An isoleucine on a strand of the target, a quercetin dioxygenase-like cupin family protein from Bacteroidota, lies at the centre of the site considered here. Valines and a methionine lie nearby, with polar and charged residues around them. The binder is a nanobody, numbered sequentially along its chain. All structures and outcomes are computed, and however plausible, none has been measured.

Target sequence: MKQSKEFLLHKEIAVETVGNGVTRQIFGYNSQILLAKITFEKGSIGDVHQHPHVQTSYIESGKFEVMINNSKQILEKGDGFFVPGDTDHGVVCLEAGVIIDTFTPAREDFLK

Starting design: EVQLVESGGGLVQAGGSLRLSCVASGIGARMNATAWYRQPPGNERDWVATIFGESTYYADSVKGRFTVSRDNAKNTLYLQMNSLEPEDTATYYCWDYYNLIWGQGTLVTVSS

Initially, the binder's Phe52 in CDR2 rests on the target's Ile45, Met67, Gly90 and Val92. CDR3 reaches the target's Asn20 and Val48, while the framework meets Asn20, Lys42 and Gly43. The best design so far, called the working design, is the parent and reference for each candidate.

## Candidate 1

The variant with asparagine in place of Tyr97, in CDR3, behaves as a compromised binder in the prediction. The tyrosine lies against the target's Ser44 and Ile45 and hydrogen-bonds to the Asn20 backbone. Asparagine bonds to the Ile45 backbone instead, and the binder's Tyr37 and Trp95 lose packing on the target's Asn20 and Gly19, respectively. The new bond apparently does not repay these losses.

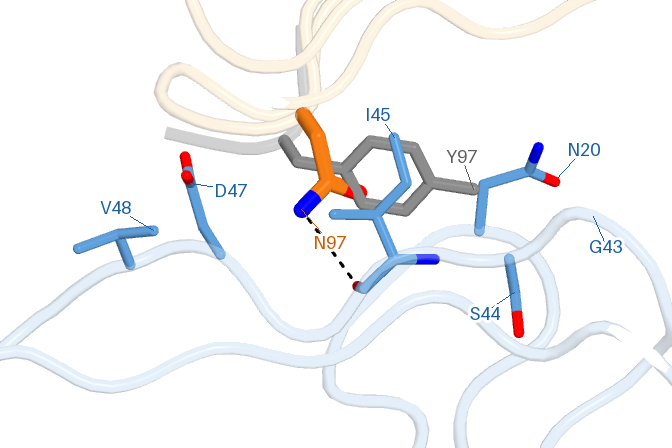
Asparagine in place of Tyr97 near the target's Asn20 and Ile45, with the old side chain gray, the new one orange and target residues blue. Only one of the repeated predictions is pictured each time, with dashes for its possible hydrogen bonds; the description keeps to bonds found in a majority of the models.

## Candidate 2

Against the working design, leucine in place of Ile51, isoleucine in place of Phe52 and phenylalanine in place of Tyr98 together lose heavily on predicted binding. No reliable complex emerges. Branching near the backbone at position 52 may fit poorly, and CDR3 residue 98 gives up the hydroxyl that can bond to the target's Val48 backbone, but neither effect is isolated.

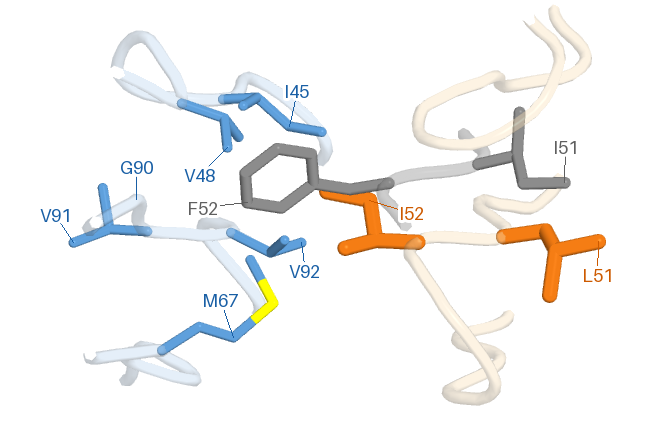
Isoleucine in place of Phe52 and leucine in place of Ile51, with the target's Ile45, Met67 and Val92.

## Candidate 3

With phenylalanine in place of Ala33, threonine in place of Phe52 and methionine in place of Tyr98, modelled binding deteriorates sharply. The binder cannot be placed with confidence. A large ring in CDR1 might crowd the target's Ile45 and Val48, and threonine offers less nonpolar surface than phenylalanine, though any of the changes could be responsible.

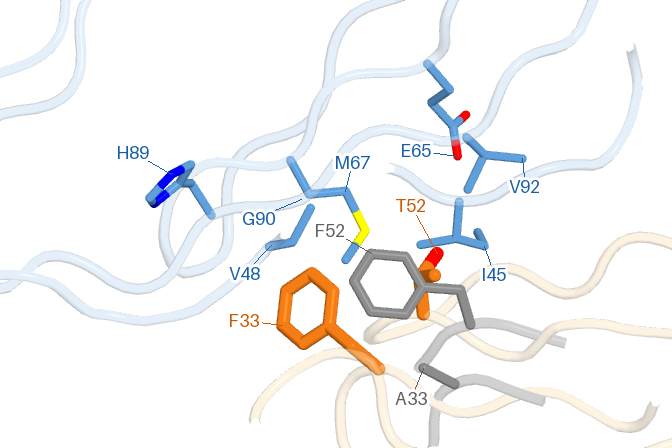
Threonine in place of Phe52 and phenylalanine in place of Ala33, with the target's Ile45, Val48 and Met67.

## Candidate 4

After glycine in place of Ala33, leucine in place of Phe52 and asparagine in place of Tyr97, predicted binding moves upward. Leucine keeps the ring's hydrophobic partners and adds the target's Val48 and Val91. Ala33 only grazed the target, whereas Gly33 bonds through its backbone to the target's Asp47. The binder's Asn97 bonds to Asp47 and the Ile45 backbone, and its Asn32 now touches Asp47 and bonds to the Val48 backbone.

Asn97 was unfavorable alone, so its value seems to depend on its companions, which may let the loops settle around Asp47. All three changes enter the working design.

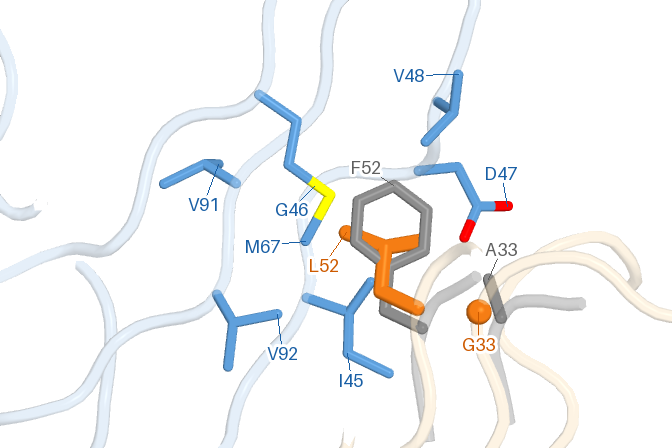
Leucine in place of Phe52 and glycine in place of Ala33, with the target's Ile45, Asp47 and Val48.

## Candidate 5

Glutamate in place of Asn32, in CDR1, yields a binder predicted to be weaker. The asparagine's contact with the target's Asp47 and its bond to the Val48 backbone disappear, as does the bond from the binder's Gly33. A carboxylate is probably unwelcome so close to an aspartate.

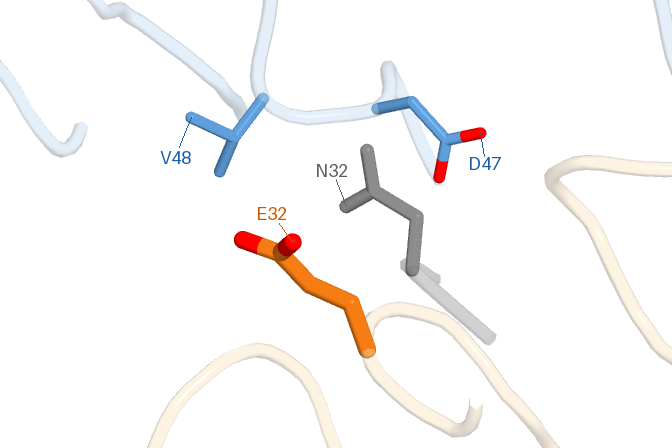
Glutamate in place of Asn32, beside the target's Asp47 and Val48.

## Candidate 6

Against the working design, threonine in place of Ser55, in CDR2, likely loses on computed binding. Both side chains hydrogen-bond to the target's Lys72, so the contacts leave the decline unexplained.

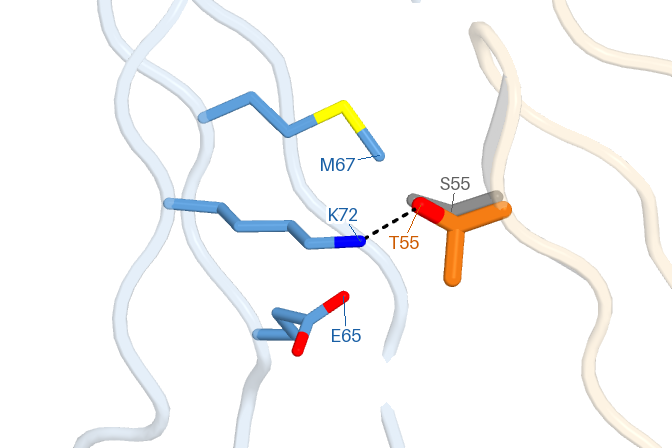
Threonine in place of Ser55, near the target's Glu65, Met67 and Lys72.

## Candidate 7

With glycine in place of Asn97, modelled binding deteriorates greatly. The side chain's bonds to the target's Asp47 and the Ile45 backbone vanish. The binder's Asn32 trades its bond to the Val48 backbone for one to Asp47, and the binder's Asp96 comes near that same negative charge. Asn97 thus appears to help organize this polar cluster.

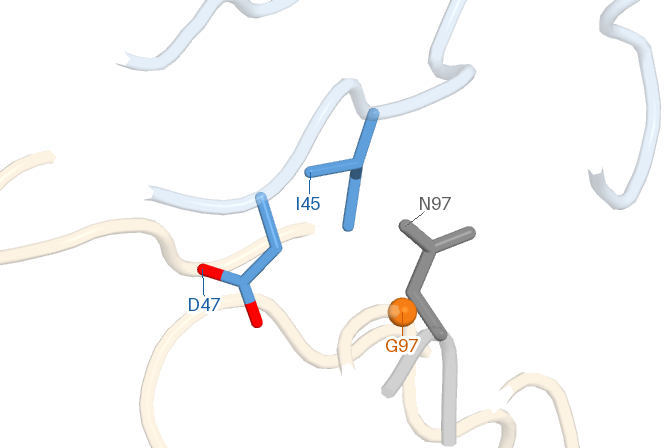
Glycine in place of Asn97, with the target's Ile45 and Asp47.

## Candidate 8

Alanine in place of Thr50, in CDR2, moves predicted binding far downward, leaving no dependable pose. Threonine bonds to the backbone of the target's Gly43 while touching Ile45 and Val92. Alanine has no hydroxyl and less bulk, so it presumably serves neither role.

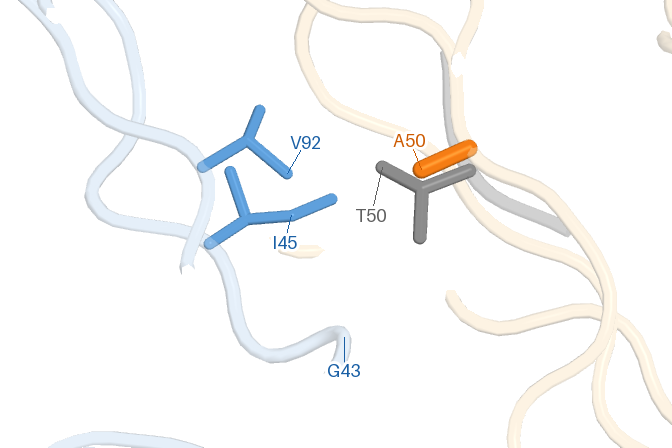
Alanine in place of Thr50, with the target's Gly43, Ile45 and Val92.

## Candidate 9

The variant with lysine in place of Gly33, aspartate in place of Thr34 and leucine in place of Tyr57 is modelled as a severely compromised binder. Its position on the target is uncertain. The changes put charges into CDR1 near the target's Ile45 and remove a CDR2 tyrosine that bonds to Glu65 and covers Val92 and Leu94. Their separate costs are unknown.

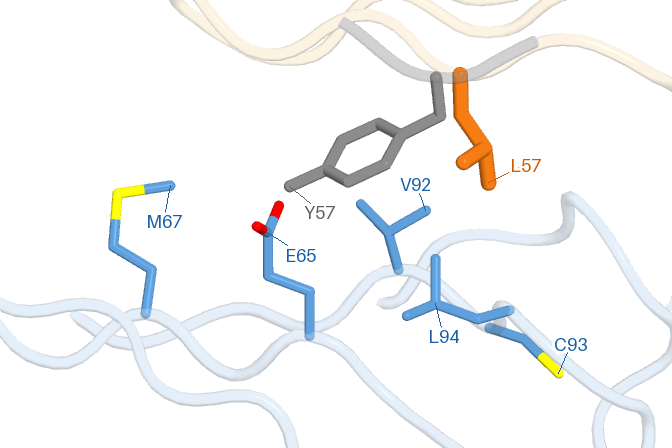
Leucine in place of Tyr57, with the target's Glu65, Val92 and Leu94.

## Candidate 10

Leucine in place of Thr50, alanine in place of Tyr98 and aspartate in place of Leu100 lose to the working design by a wide predicted margin. No convincing complex forms. Leucine cannot supply threonine's bond to the target's Gly43, a plausible cause, but the CDR3 changes may contribute. Tyr98 had a backbone bond to the target's Asp47, and Leu100 only brushed Val18 and Gly19.

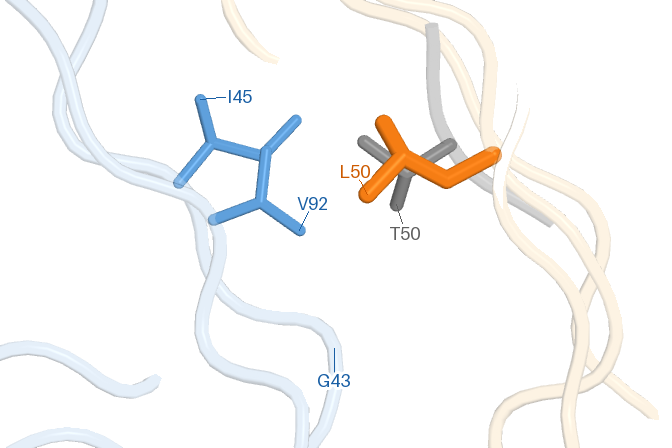
Leucine in place of Thr50, with the target's Gly43, Ile45 and Val92.

## Candidate 11

With arginine in place of Gly53, in CDR2, modelled binding improves. Glycine makes no lasting contact, whereas arginine lies along the target's Val48 and Met67, bonds to the Asn69 backbone and forms a salt bridge with Asp88. Its long nonpolar stem and charged tip seem well matched to a hydrophobic patch with an acidic rim. The binder's Leu52 loses touch with the target's Val91, but the change is carried forward.

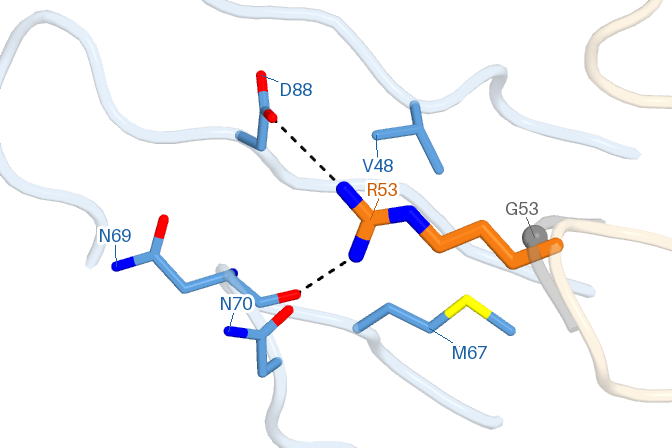
Arginine in place of Gly53, with the target's Val48, Met67, Asn69 and Asp88.

## Candidate 12

After asparagine in place of Thr34, in CDR1, computed binding moves upward. Either residue merely grazes the target's Ile45, so the contacts do not account for the gain. Asn34 joins the working design.

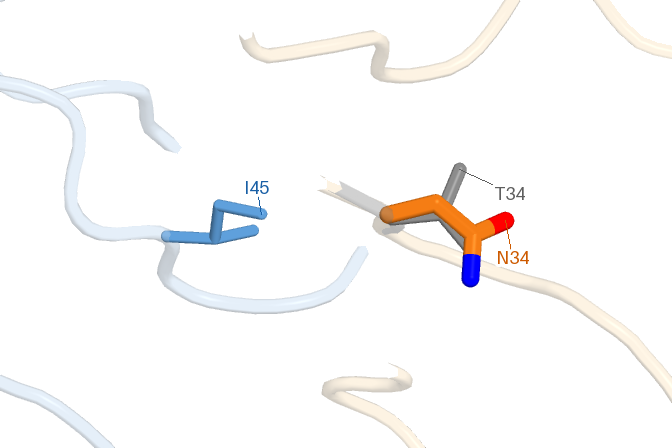
Asparagine in place of Thr34, near the target's Ile45.

## Candidate 13

The variant with tyrosine in place of Leu52, lysine in place of Ser55 and isoleucine in place of Trp95 behaves as a much poorer binder in the model. Tyrosine adds bonds to the target's Asp47 and the Val48 backbone, but the binder's Asn32 and Gly33 lose theirs, suggesting competition for the same partners. Lysine pairs with the target's Glu65 while approaching the like-charged Lys72, formerly serine's partner. In CDR3, isoleucine retains the contact with the target's Asn20. No single change can be blamed.

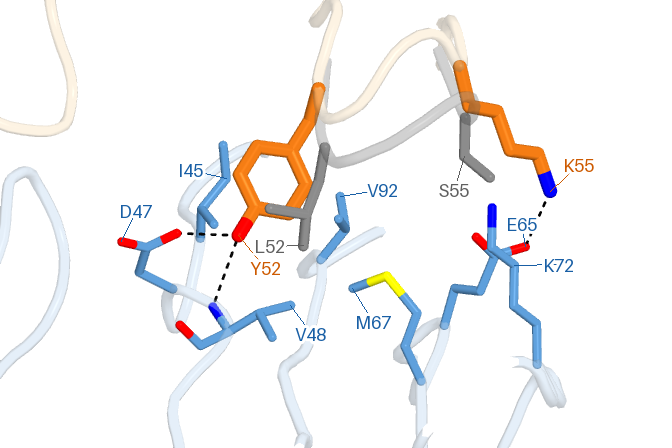
Tyrosine in place of Leu52 and lysine in place of Ser55, with the target's Asp47, Val48, Glu65 and Lys72.

## Candidate 14

Against the working design, arginine in place of Asn97 loses heavily on predicted binding, and no trustworthy pose remains. Although its charge complements the target's Asp47, arginine is probably too long to reproduce asparagine's close bonding to that residue and the Ile45 backbone.

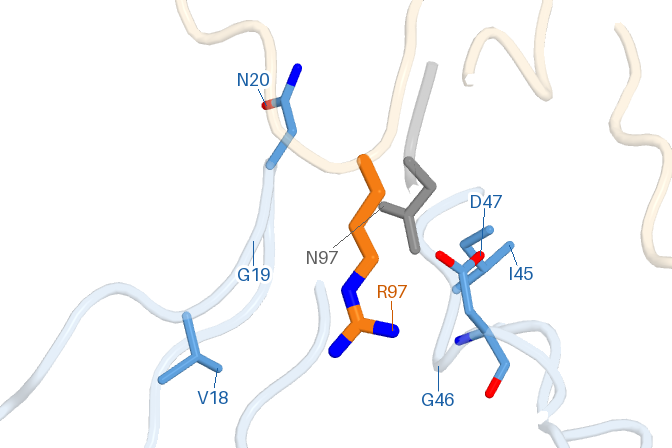
Arginine in place of Asn97, with the target's Asn20, Ile45 and Asp47.

## Candidate 15

With arginine in place of Thr50, modelled binding deteriorates steeply, and the complex is poorly defined. A long, charged side chain likely cannot fit where threonine meets the target's Gly43, Ile45 and Val92. Together with the alanine result, this suggests a need for both compact shape and a hydroxyl.

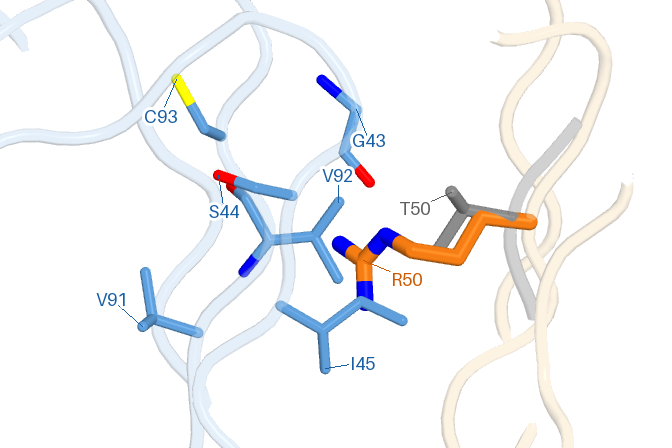
Arginine in place of Thr50, laid onto the earlier design's pose beside the target's Gly43, Ile45 and Val92.

## Candidate 16

Serine in place of Leu52 sends predicted binding far downward. Leucine covers the target's Ile45, Val48, Met67 and Val92, while serine scarcely reaches the valines. The binder's Gly33 and Tyr98 also lose their bonds to the target's Asp47, and Arg53 its bond to Asn69. Filling this hydrophobic patch appears to support the polar contacts around it.

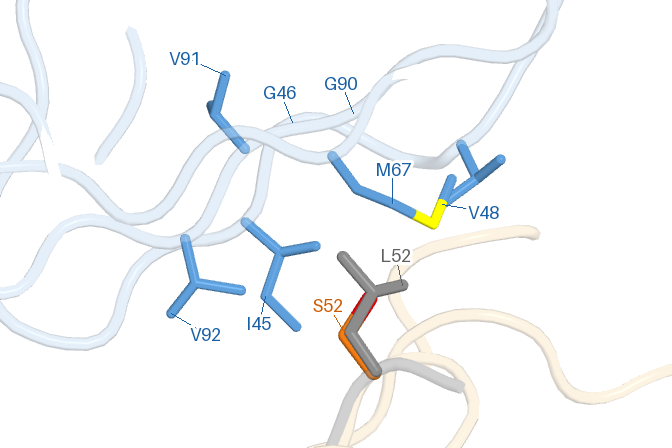
Serine in place of Leu52, with the target's Ile45, Val48, Met67 and Val92.

## Candidate 17

The variant with leucine in place of Asn34 is predicted to be a weaker binder. Contact with the target's Ile45 stays marginal and offers no explanation. The preference may instead arise from how this residue shapes CDR1.

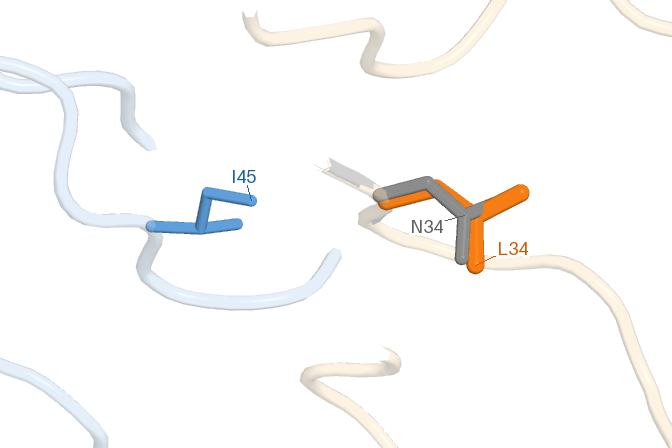
Leucine in place of Asn34, near the target's Ile45.

## Candidate 18

Against the working design, methionine in place of Leu52 likely loses on computed binding. It keeps the target's Val48, Met67 and Val92 and gains Asp47, Gly90 and Val91, but gives up Ile45. That loss, or the greater flexibility of methionine, may outweigh its wider reach.

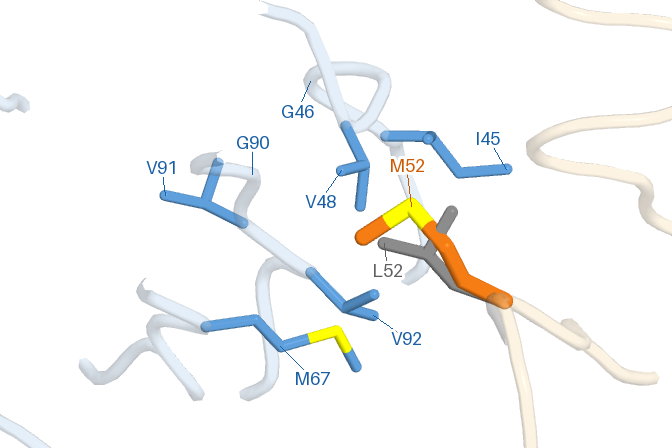
Methionine in place of Leu52, with the target's Ile45, Val48, Met67 and Val91.

## What the predictions favor

The best design overall is candidate 12, which carries Gly33, Asn34, Leu52, Arg53 and Asn97. It is predicted to bind far better than the starting design, with a confidently modelled interface.

Final design: EVQLVESGGGLVQAGGSLRLSCVASGIGARMNGNAWYRQPPGNERDWVATILRESTYYADSVKGRFTVSRDNAKNTLYLQMNSLEPEDTATYYCWDNYNLIWGQGTLVTVSS

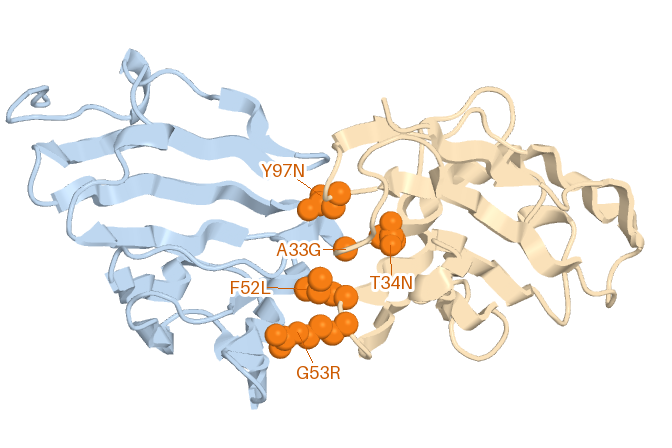
The final complex, with the target pale blue, the binder pale orange and side chains that differ from the start as orange spheres.

The predictions favor a binder that fills the target's patch of Ile45, Val48, Met67 and Val92 with leucine at position 52, and sets threonine at position 50 to reach the Gly43 backbone. At the rim, they favor arginine at 53 for the target's Asp88 and serine at 55 for Lys72. Around the target's Asp47, they favor small, neutral hydrogen-bonding partners acting together: the binder's Asn32, Gly33 and Asn97. Asparagine is also preferred at 34, for unclear reasons. The binder's Tyr57 and its framework contacts with the target's Asn20, Lys42 and Gly43 persist, though none is tested alone.

The changes to avoid, on these predictions, are a small polar residue at 52, a smaller or bulkier replacement for Thr50, an acid at 32, and either glycine or a long basic side chain at 97.